Q: An arginine on a target loop, held by binder glutamates, marks this site on a DUF7678 domain-containing protein from unclassified Neglectibacter. The binder is an antibody Fv, with heavy (HC) and light (LC) chains each numbered sequentially.

Target: MCRGWFKGTIGKYSYSAKVYDTPSRFGINHGRVSKLAIYDEDKRRREGWEAACIVNYDRGWDVRPKDKEAKDVLKSLLPE

Starting design: VH: EVQLQESGAELMKPGASVKISCKATGYTDDDNIYEWIKQRPGHSLEWIGEIDASNGKIYYNEKVKGKVTFTADASSNTAYMQLSSLTSEDSAVYYCARYVEDIDYWGQGTTLTVSS VL: DIELTQSPATLSVTPGDSVSLSCRASQSISNFLHWYQQKSHESPRLLIKYANQLLSGIPSRFSGSGSGTDFTLSINSVETEDFGVYFCQQVYDIPLTFGGGTKLDIK

Predicted complex (target, then binder):
């Protein structure tokens, strides 16, 4: 995975991620992903952006995944 | 090419407060994290904490909780550290440092002397 | 907090000697360990990042090794400009912590 910003979707979820060149203490699990936001797009249309956020990491946790589905989506986006 | 310039030396009385500045110049990508480090004469380096100027997150070493306040002004690329209720134990050189990826840039240090 | 223990505290050598400085962490920090040199009245200078990556402009007589809990800074054939204090720093978790330092003195 190259460094930089990445955006996309997985099913009903949209995401944006910032990736460093090397592992860092700022990365999720000491990895390379330093920023990550994941939104449930169905919920976003009904209830807005704040309610739709299932993961937000910005060099530290703002919104941790709360259930197994959110954790599985997060895991699918982390390298290796 | 990133340079950090700290404010000048301070001579303060016990009980006062002081605000030390750290101005960054030079090109930087998107890392706005300022680290603050204390070094008393004859002692090792002590991490005080950090502020991420891009998102406002602040982490203090528990040993300095209640003593130190970080702020930052992203428009001027300047971070600040305020020390309150000064005692002689606060006499030290204070460094700011900034990450650019995995390379640290260090300020020249600010000497604080607290004496009656 | 992750403690770093540096040894020896002082090392007296003659220019041309080769030396090894030790840094031991109280828990595994992977390779998240930096080495600094500090000369009198100066800011610390980063020599080695992530245990073994020599910074540009640092002489090749400096090298680092180790992973997990045991780390070594080696100087092959010490030169007069190498005298000063050497610190290790873990960058694995906050609070970031430094070792107590090893003073490299001329004999």
């Amino acid at each position: 995975m190259c460094r930089g910003w990445f955006k996309g979707t997985i099913g009903k979820y949209s995401y944006s991620a910032k990736v460093y060149d090397t592992p860092s203490r700022f990365g999720i699990n000491h990895g390379r992903v330093s920023k990550l936001a994941i939104y449930d797009e169905d919920k976003r249309r009904r209830e807005g952006w704040e309610a739709a956020c299932i993961v937000n990491y910005d060099r530290g946790w703002d919104v941790r995944p709360k259930d197994k589905e959110a954790k599985d989506v997060l895991k699918s986006l982390l390298p290796e | 090419e990133v340079q950090l310039q700290e404010s000048g030396a301070e001579l303060m009385k016990p009980g006062a407060s002081v605000k030390i500045s750290c101005k960054a110049t030079g090109y930087t990508d998107d890392d706005n994290i300022y680290e603050w480090i204390k070094q008393r004469p004859g002692h090792s380096l002590e991490w005080i904490g950090e502020i991420d100027a891009s998102n406002g997150k602040i982490y203090y070493n528990e040993k300095v909780k209640g003593k130190v306040t970080f702020t930052a002004d992203a428009s001027s690329n300047t971070a600040y550290m305020q020390l309150s209720s000064l005692t002689s134990e606060d006499s030290a050189v204070y460094y700011c440092a900034r990450y650019v990826e995995d390379i640290d840039y260090w300020g020249q240090g600010t000497t604080l002397t607290v004496s009656s | 907090d992750i403690e770093l223990t540096q040894s020896p505290a002082t090392l007296s050598v003659t220019p041309g000697d080769s030396v090894s400085l030790s840094c031991r962490a109280s828990q595994s920090i992977s390779n998240f360990l930096h080495w600094y040199q500090q000369k009198s009245h100066e800011s610390p200078r980063l020599l080695i990042k992530y245990a073994n990556q020599l910074l540009s402009g640092i002489p090749s007589r400096f090298s680092g090794s180790g992973s997990g809990t045991d780390f070594t800074l080696s100087i092959n054939s010490v030169e007069t400009e190498d005298f000063g204090v050497y610190f290790c720093q873990q960058v694995y978790d906050i609070p970031l912590t430094f070792g107590g330092g090893t003073k490299l003195d001329i004999k």

What kind of evidence is there?

A: The complexes are computed models and the binding outcomes are predictions drawn from them, so nothing is measured. Each step alters the template, the best design so far.

Q: What does LC tyrosine 92 to histidine do in CDR-L3?

A: It is computed to be neutral, so the template stays. Either ring rests against target His30, and the hydrogen bond to that residue comes from the backbone, which both share.

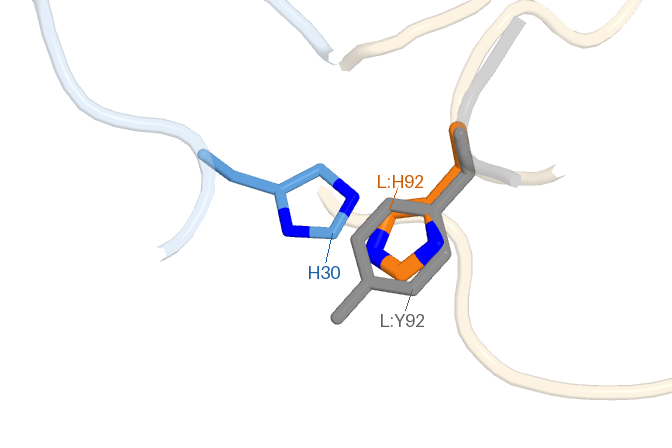
LC tyrosine 92 to histidine beside target His30, with the old side chain gray, the new orange and the target blue. Throughout, dashed lines are the polar contacts of just the one model drawn; the discussion ignores those that don't recur across predictions.

Q: And LC aspartate 93 to leucine, isoleucine 94 to lysine and leucine 96 to valine together?

A: The calculation disfavors them. LC Leu93 cannot keep the hydrogen bond to target His30, LC Lys94 loses a marginal contact with target Arg25, and the shorter LC Val96 hardly reaches that arginine. LC Phe32 and Val91 pack against it instead, apparently without compensating.

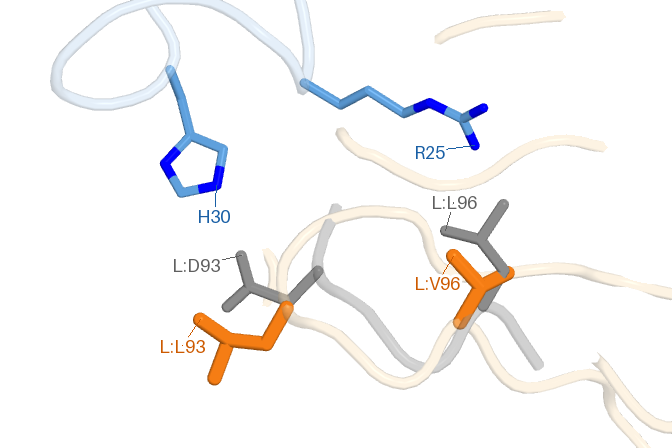
LC leucine 96 to valine and aspartate 93 to leucine, with target Arg25 and His30.

Q: What about LC phenylalanine 32 to lysine, in CDR-L1?

A: It is computed to be unfavorable. The ring covers target Pro23, Ser24 and His30, whereas lysine keeps only His30, and LC Tyr92 loses its hold there. A flexible, charged chain probably replaces a flat surface poorly.

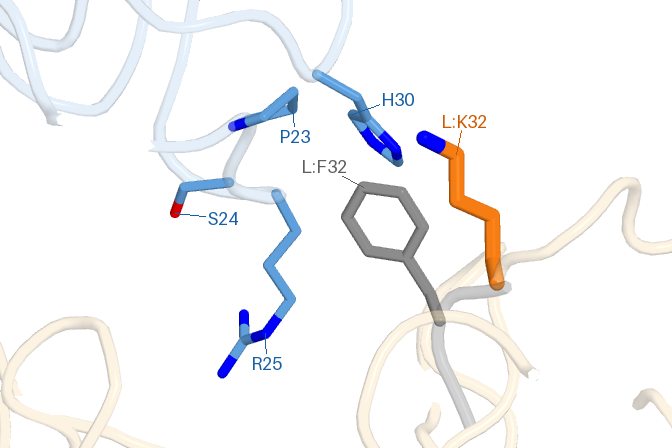
LC phenylalanine 32 to lysine, with target Pro23, Ser24, Arg25 and His30.

Q: Suppose HC asparagine 32 to aspartate and glutamate 101 to aspartate join LC tyrosine 92 to histidine?

A: The prediction is essentially unchanged, and the template stays. HC residue 32 only grazes target Arg59 either way, the shorter HC Asp101 drops the salt bridge to target Arg3, and LC His92 preserves the contacts with target His30.

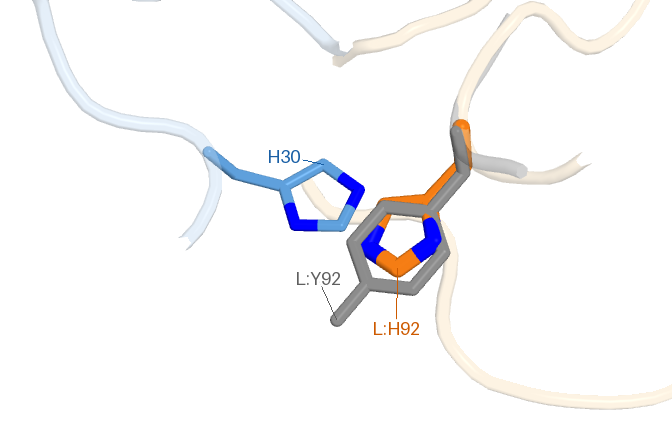
LC tyrosine 92 to histidine, with target His30.

Q: How does LC leucine 96 to proline fare?

A: It is disfavored by the calculation. Proline, like valine, gives up most of the packing against target Arg25, suggesting that leucine's reach matters. A new salt bridge from HC Asp29 to target Lys18 does not rescue it.

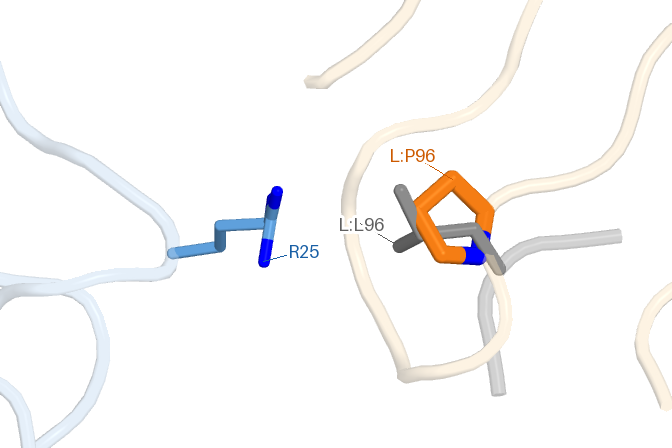
LC leucine 96 to proline, with target Arg25.

Q: What of HC serine 54 to leucine, HC tyrosine 99 to phenylalanine and LC phenylalanine 32 to tyrosine?

A: The set is computed to be strongly unfavorable. In the template, HC Ser54 hydrogen-bonds to target Arg59, HC Tyr99 lies against target Phe26, and LC Phe32 covers the loop around target Ser24. The variant cannot be placed reliably, so contacts cannot assign the blame.

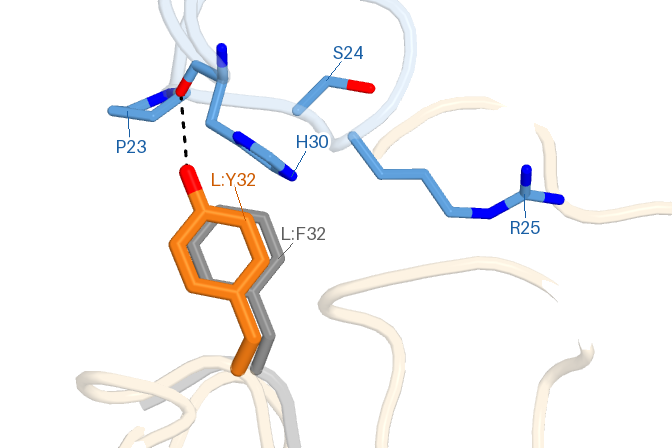
LC phenylalanine 32 to tyrosine, with target Pro23, Ser24, Arg25 and His30.

Q: And HC aspartate 52 to histidine, in CDR-H2?

A: The calculation favors it, and it enters the template. Aspartate pairs with target Arg59 but sits near the negative target Asp58. Histidine hydrogen-bonds to that arginine and packs against it and target Phe26, plausibly relieving repulsion while adding surface. Nearby, HC Asp31 gains a salt bridge to target Lys35, and HC Ile33 leaves target Arg59.

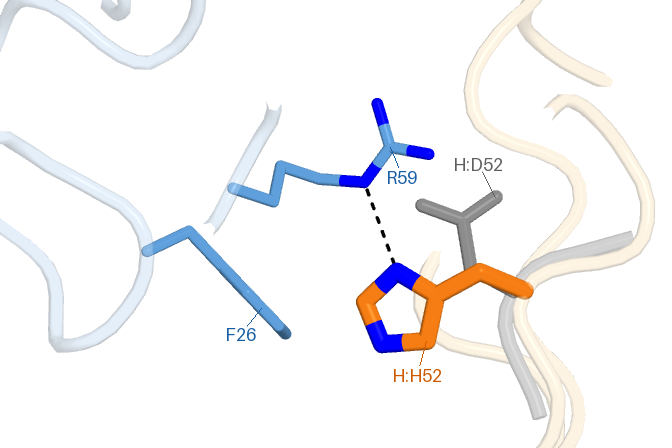
HC aspartate 52 to histidine, with target Phe26 and Arg59.

Q: What follows from LC phenylalanine 32 to leucine, tyrosine 92 to serine and leucine 96 to tryptophan?

A: They are heavily disfavored by the calculation. The original side chains all lie against the target stretch from Pro23 to His30. Removing rings while adding bulk beside target Arg25 may spoil that fit, but no trustworthy complex emerges to show it.

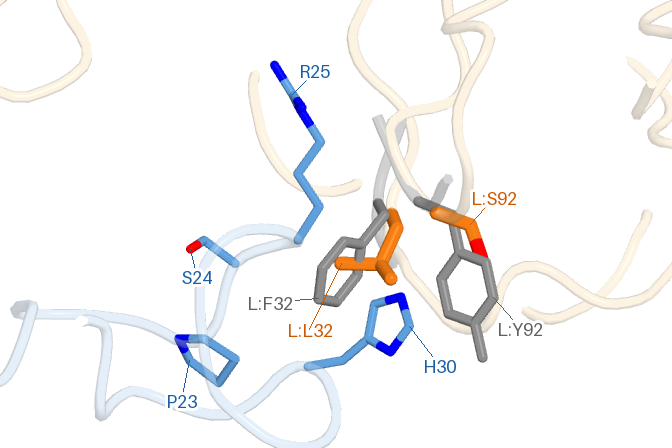
LC phenylalanine 32 to leucine and tyrosine 92 to serine, overlaid on the template's pose, with target Pro23, Ser24, Arg25 and His30.

Q: How about HC aspartate 104 to proline, in CDR-H3?

A: This is computed to be favorable and is carried forward. Neither residue steadily touches the target, so the effect is presumably indirect, perhaps through proline restricting the loop. HC Asp102 now packs against target Tyr20 and hydrogen-bonds to target Ser24, and HC Ile33 regains target Arg59. In exchange, HC Asp30, Asp31 and Glu35 lose polar links to target Lys18, Tyr20 and Arg25, respectively.

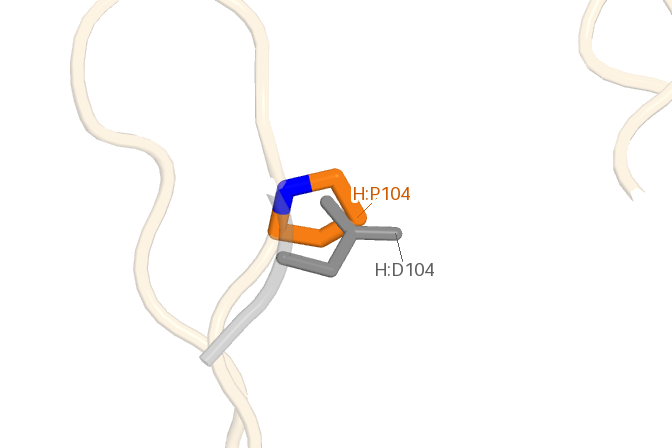
HC aspartate 104 to proline, with no target residue near enough to draw.

Q: And HC tyrosine 59 to threonine, in CDR-H2?

A: The calculation disfavors it. Tyrosine only brushes target Arg59, but with threonine, HC His52 and Ser54 lose their hydrogen bonds to that arginine. The ring may support its neighbors, and gains at target Arg25 do not offset its removal.

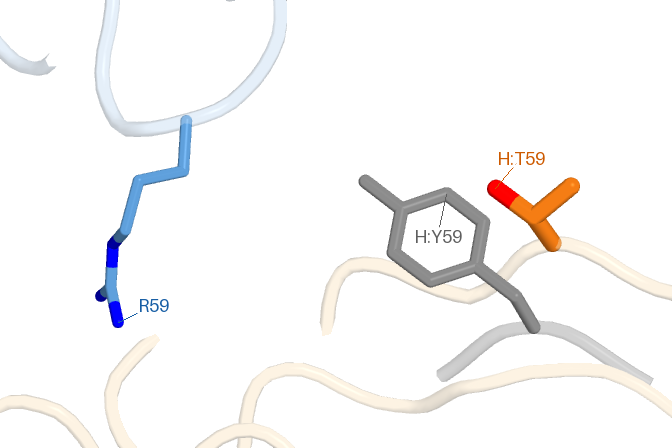
HC tyrosine 59 to threonine, with target Arg59.

Q: What does HC glutamate 101 to aspartate do alone?

A: It makes no appreciable computed difference, so glutamate stays. In this template, either acid reaches from CDR-H3 to form a salt bridge with target Arg3.

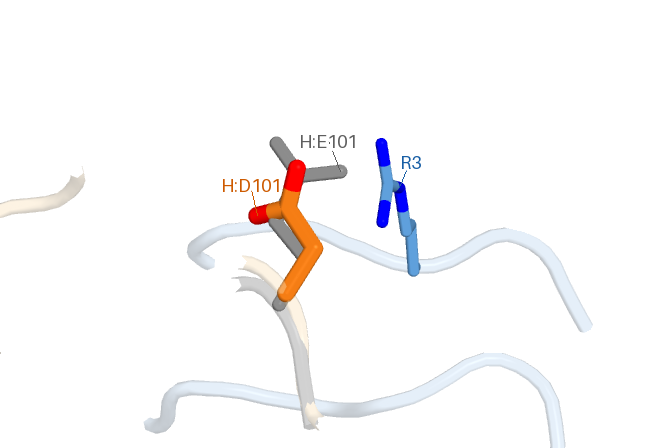
HC glutamate 101 to aspartate, with target Arg3.

Q: What about HC aspartate 31 to tyrosine, in CDR-H1?

A: It is computed to be highly unfavorable. Aspartate forms salt bridges with target Lys18, Lys35 and Arg59. Tyrosine offers packing and a hydrogen bond to target Ser34, but no charge, which this positive patch probably needs. HC His52 and Lys57 also lose hydrogen bonds.

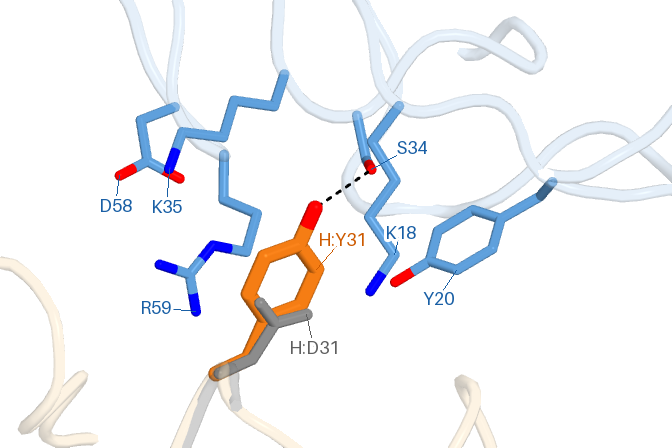
HC aspartate 31 to tyrosine, with target Lys18, Tyr20, Ser34, Lys35, Asp58 and Arg59.

Q: And HC asparagine 32 to aspartate, isoleucine 33 to valine and glutamate 101 to aspartate?

A: The combination is favored by the calculation and becomes the template. HC Asp32 takes over the salt bridge to target Arg59 from HC Asp31, while HC Asp30 engages target Trp5 and Lys18. HC Val33 keeps target Phe26 but releases Arg59, and HC Asp101 still pairs with target Arg3. This step cannot credit any single substitution.

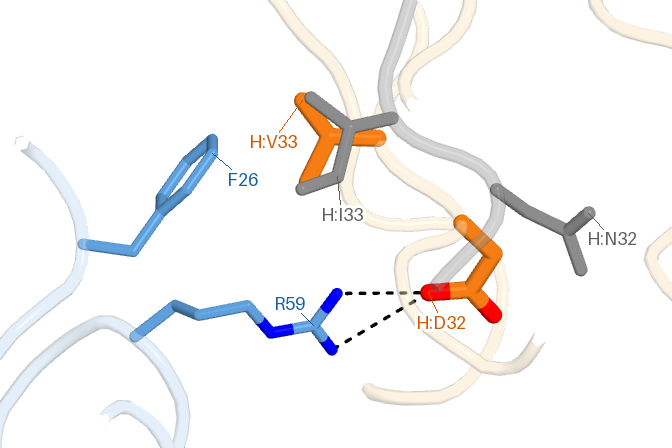
HC isoleucine 33 to valine and asparagine 32 to aspartate, with target Phe26 and Arg59.

Q: How does HC histidine 52 to glutamate fare?

A: The calculation disfavors it. Histidine now only skims the target, while glutamate forms salt bridges with target Lys35 and Arg59. However, it returns a negative charge beside target Asp58, the likely drawback of the original aspartate too.

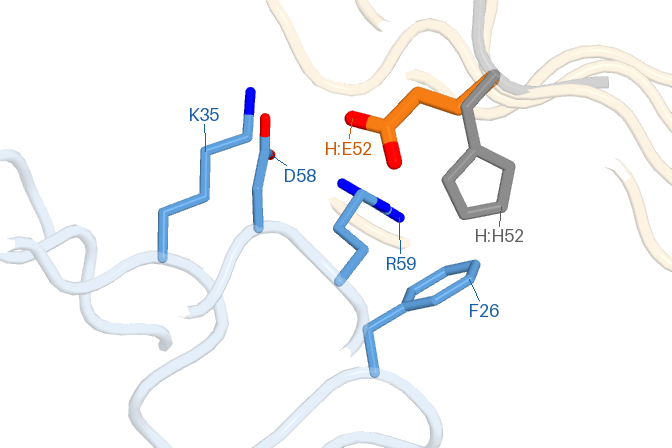
HC histidine 52 to glutamate, with target Phe26, Lys35, Asp58 and Arg59.

Q: What of HC aspartate 32 to threonine?

A: That is computed to be unfavorable. Neutral threonine loses the salt bridge to target Arg59, and HC Asp30 loses contacts with target Trp5, Lys18 and Lys35, suggesting that the change spreads along CDR-H1.

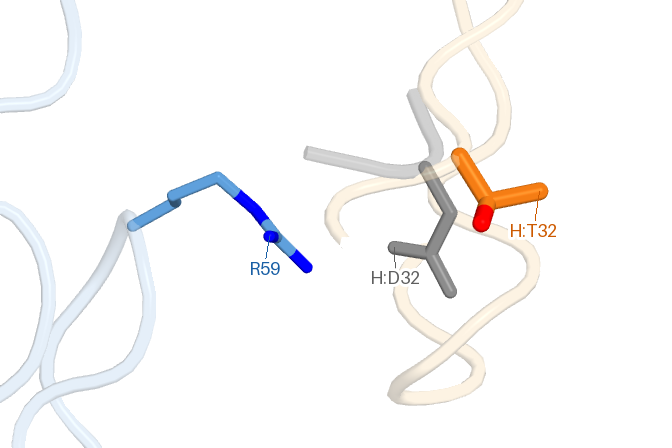
HC aspartate 32 to threonine, with target Arg59.

Q: And HC aspartate 29 to serine, asparagine 55 to serine and aspartate 101 to glutamate?

A: Together they are disfavored by the calculation. HC Ser29 loses a faint contact with target Lys18, and the shorter HC Ser55 gives up hydrogen bonding and packing with target Asp58. HC Glu101 adds a salt bridge to target Lys18, while HC Asp30 loses its packing there. The individual effects are not separable.

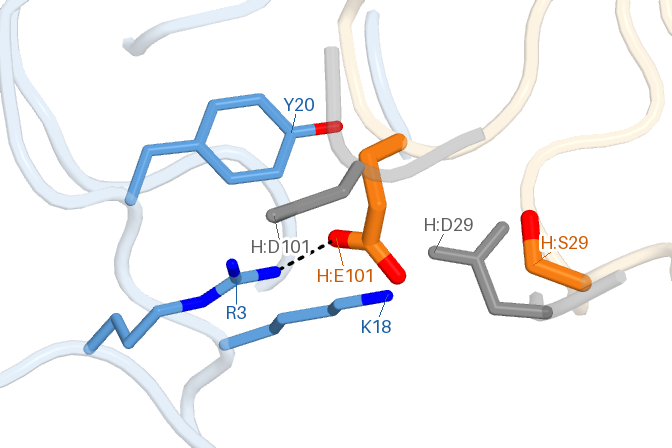
HC aspartate 101 to glutamate and aspartate 29 to serine, with target Arg3, Lys18 and Tyr20.

Q: What about HC aspartate 32 to serine?

A: The computed effect is unfavorable. The salt bridge to target Arg59 disappears, and although HC Asp31 picks up that arginine, it loses its hydrogen bond to target Tyr20. As with threonine, a hydroxyl seems a poor replacement for the charge.

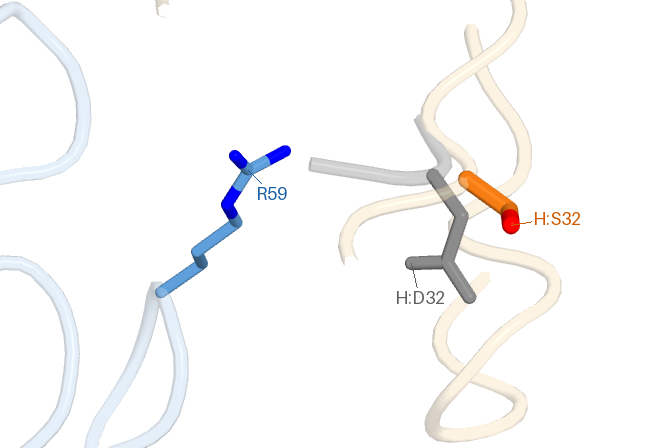
HC aspartate 32 to serine, with target Arg59.

Q: Which design comes out best overall?

A: The one carrying HC Asp32, Val33, His52, Asp101 and Pro104, with LC unchanged. The calculation strongly favors it over the start and models its interface confidently.

Final design: VH: EVQLQESGAELMKPGASVKISCKATGYTDDDDVYEWIKQRPGHSLEWIGEIHASNGKIYYNEKVKGKVTFTADASSNTAYMQLSSLTSEDSAVYYCARYVDDIPYWGQGTTLTVSS VL: DIELTQSPATLSVTPGDSVSLSCRASQSISNFLHWYQQKSHESPRLLIKYANQLLSGIPSRFSGSGSGTDFTLSINSVETEDFGVYFCQQVYDIPLTFGGGTKLDIK

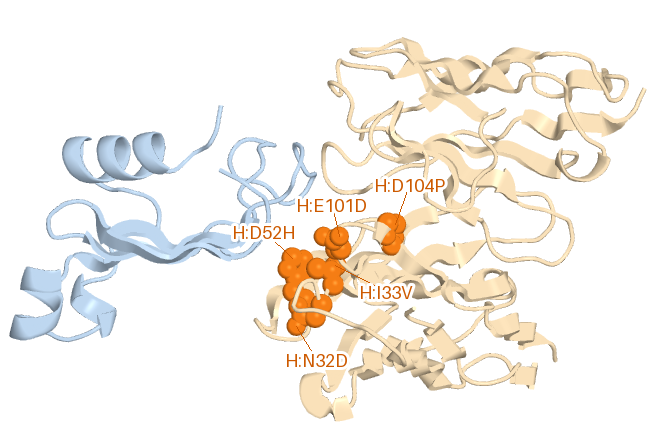
The final complex, with the target pale blue, the binder pale orange and side chains that differ from the start as orange spheres.

Q: So what does this target want from a binder?

A: The predictions favor acids facing its basic residues: HC Asp30, Asp31 and Asp32 at the patch of target Lys18, Lys35 and Arg59, HC Glu35 and Glu50 at target Arg25, and either acid at HC 101 for target Arg3. Around target Asp58 and Asp62, the favored design instead uses HC His52, Asn55 and Lys57.

Packing comes from HC Val33 and Tyr99 against target Phe26, and from LC Phe32, Leu96 and a ring at LC 92 around target Arg25 and His30. HC Pro104 and Tyr59 appear to help indirectly. The predictions disfavor an acid at HC 52, removing the charge from HC Asp31 or Asp32, and giving up the packing of LC Phe32 or Leu96.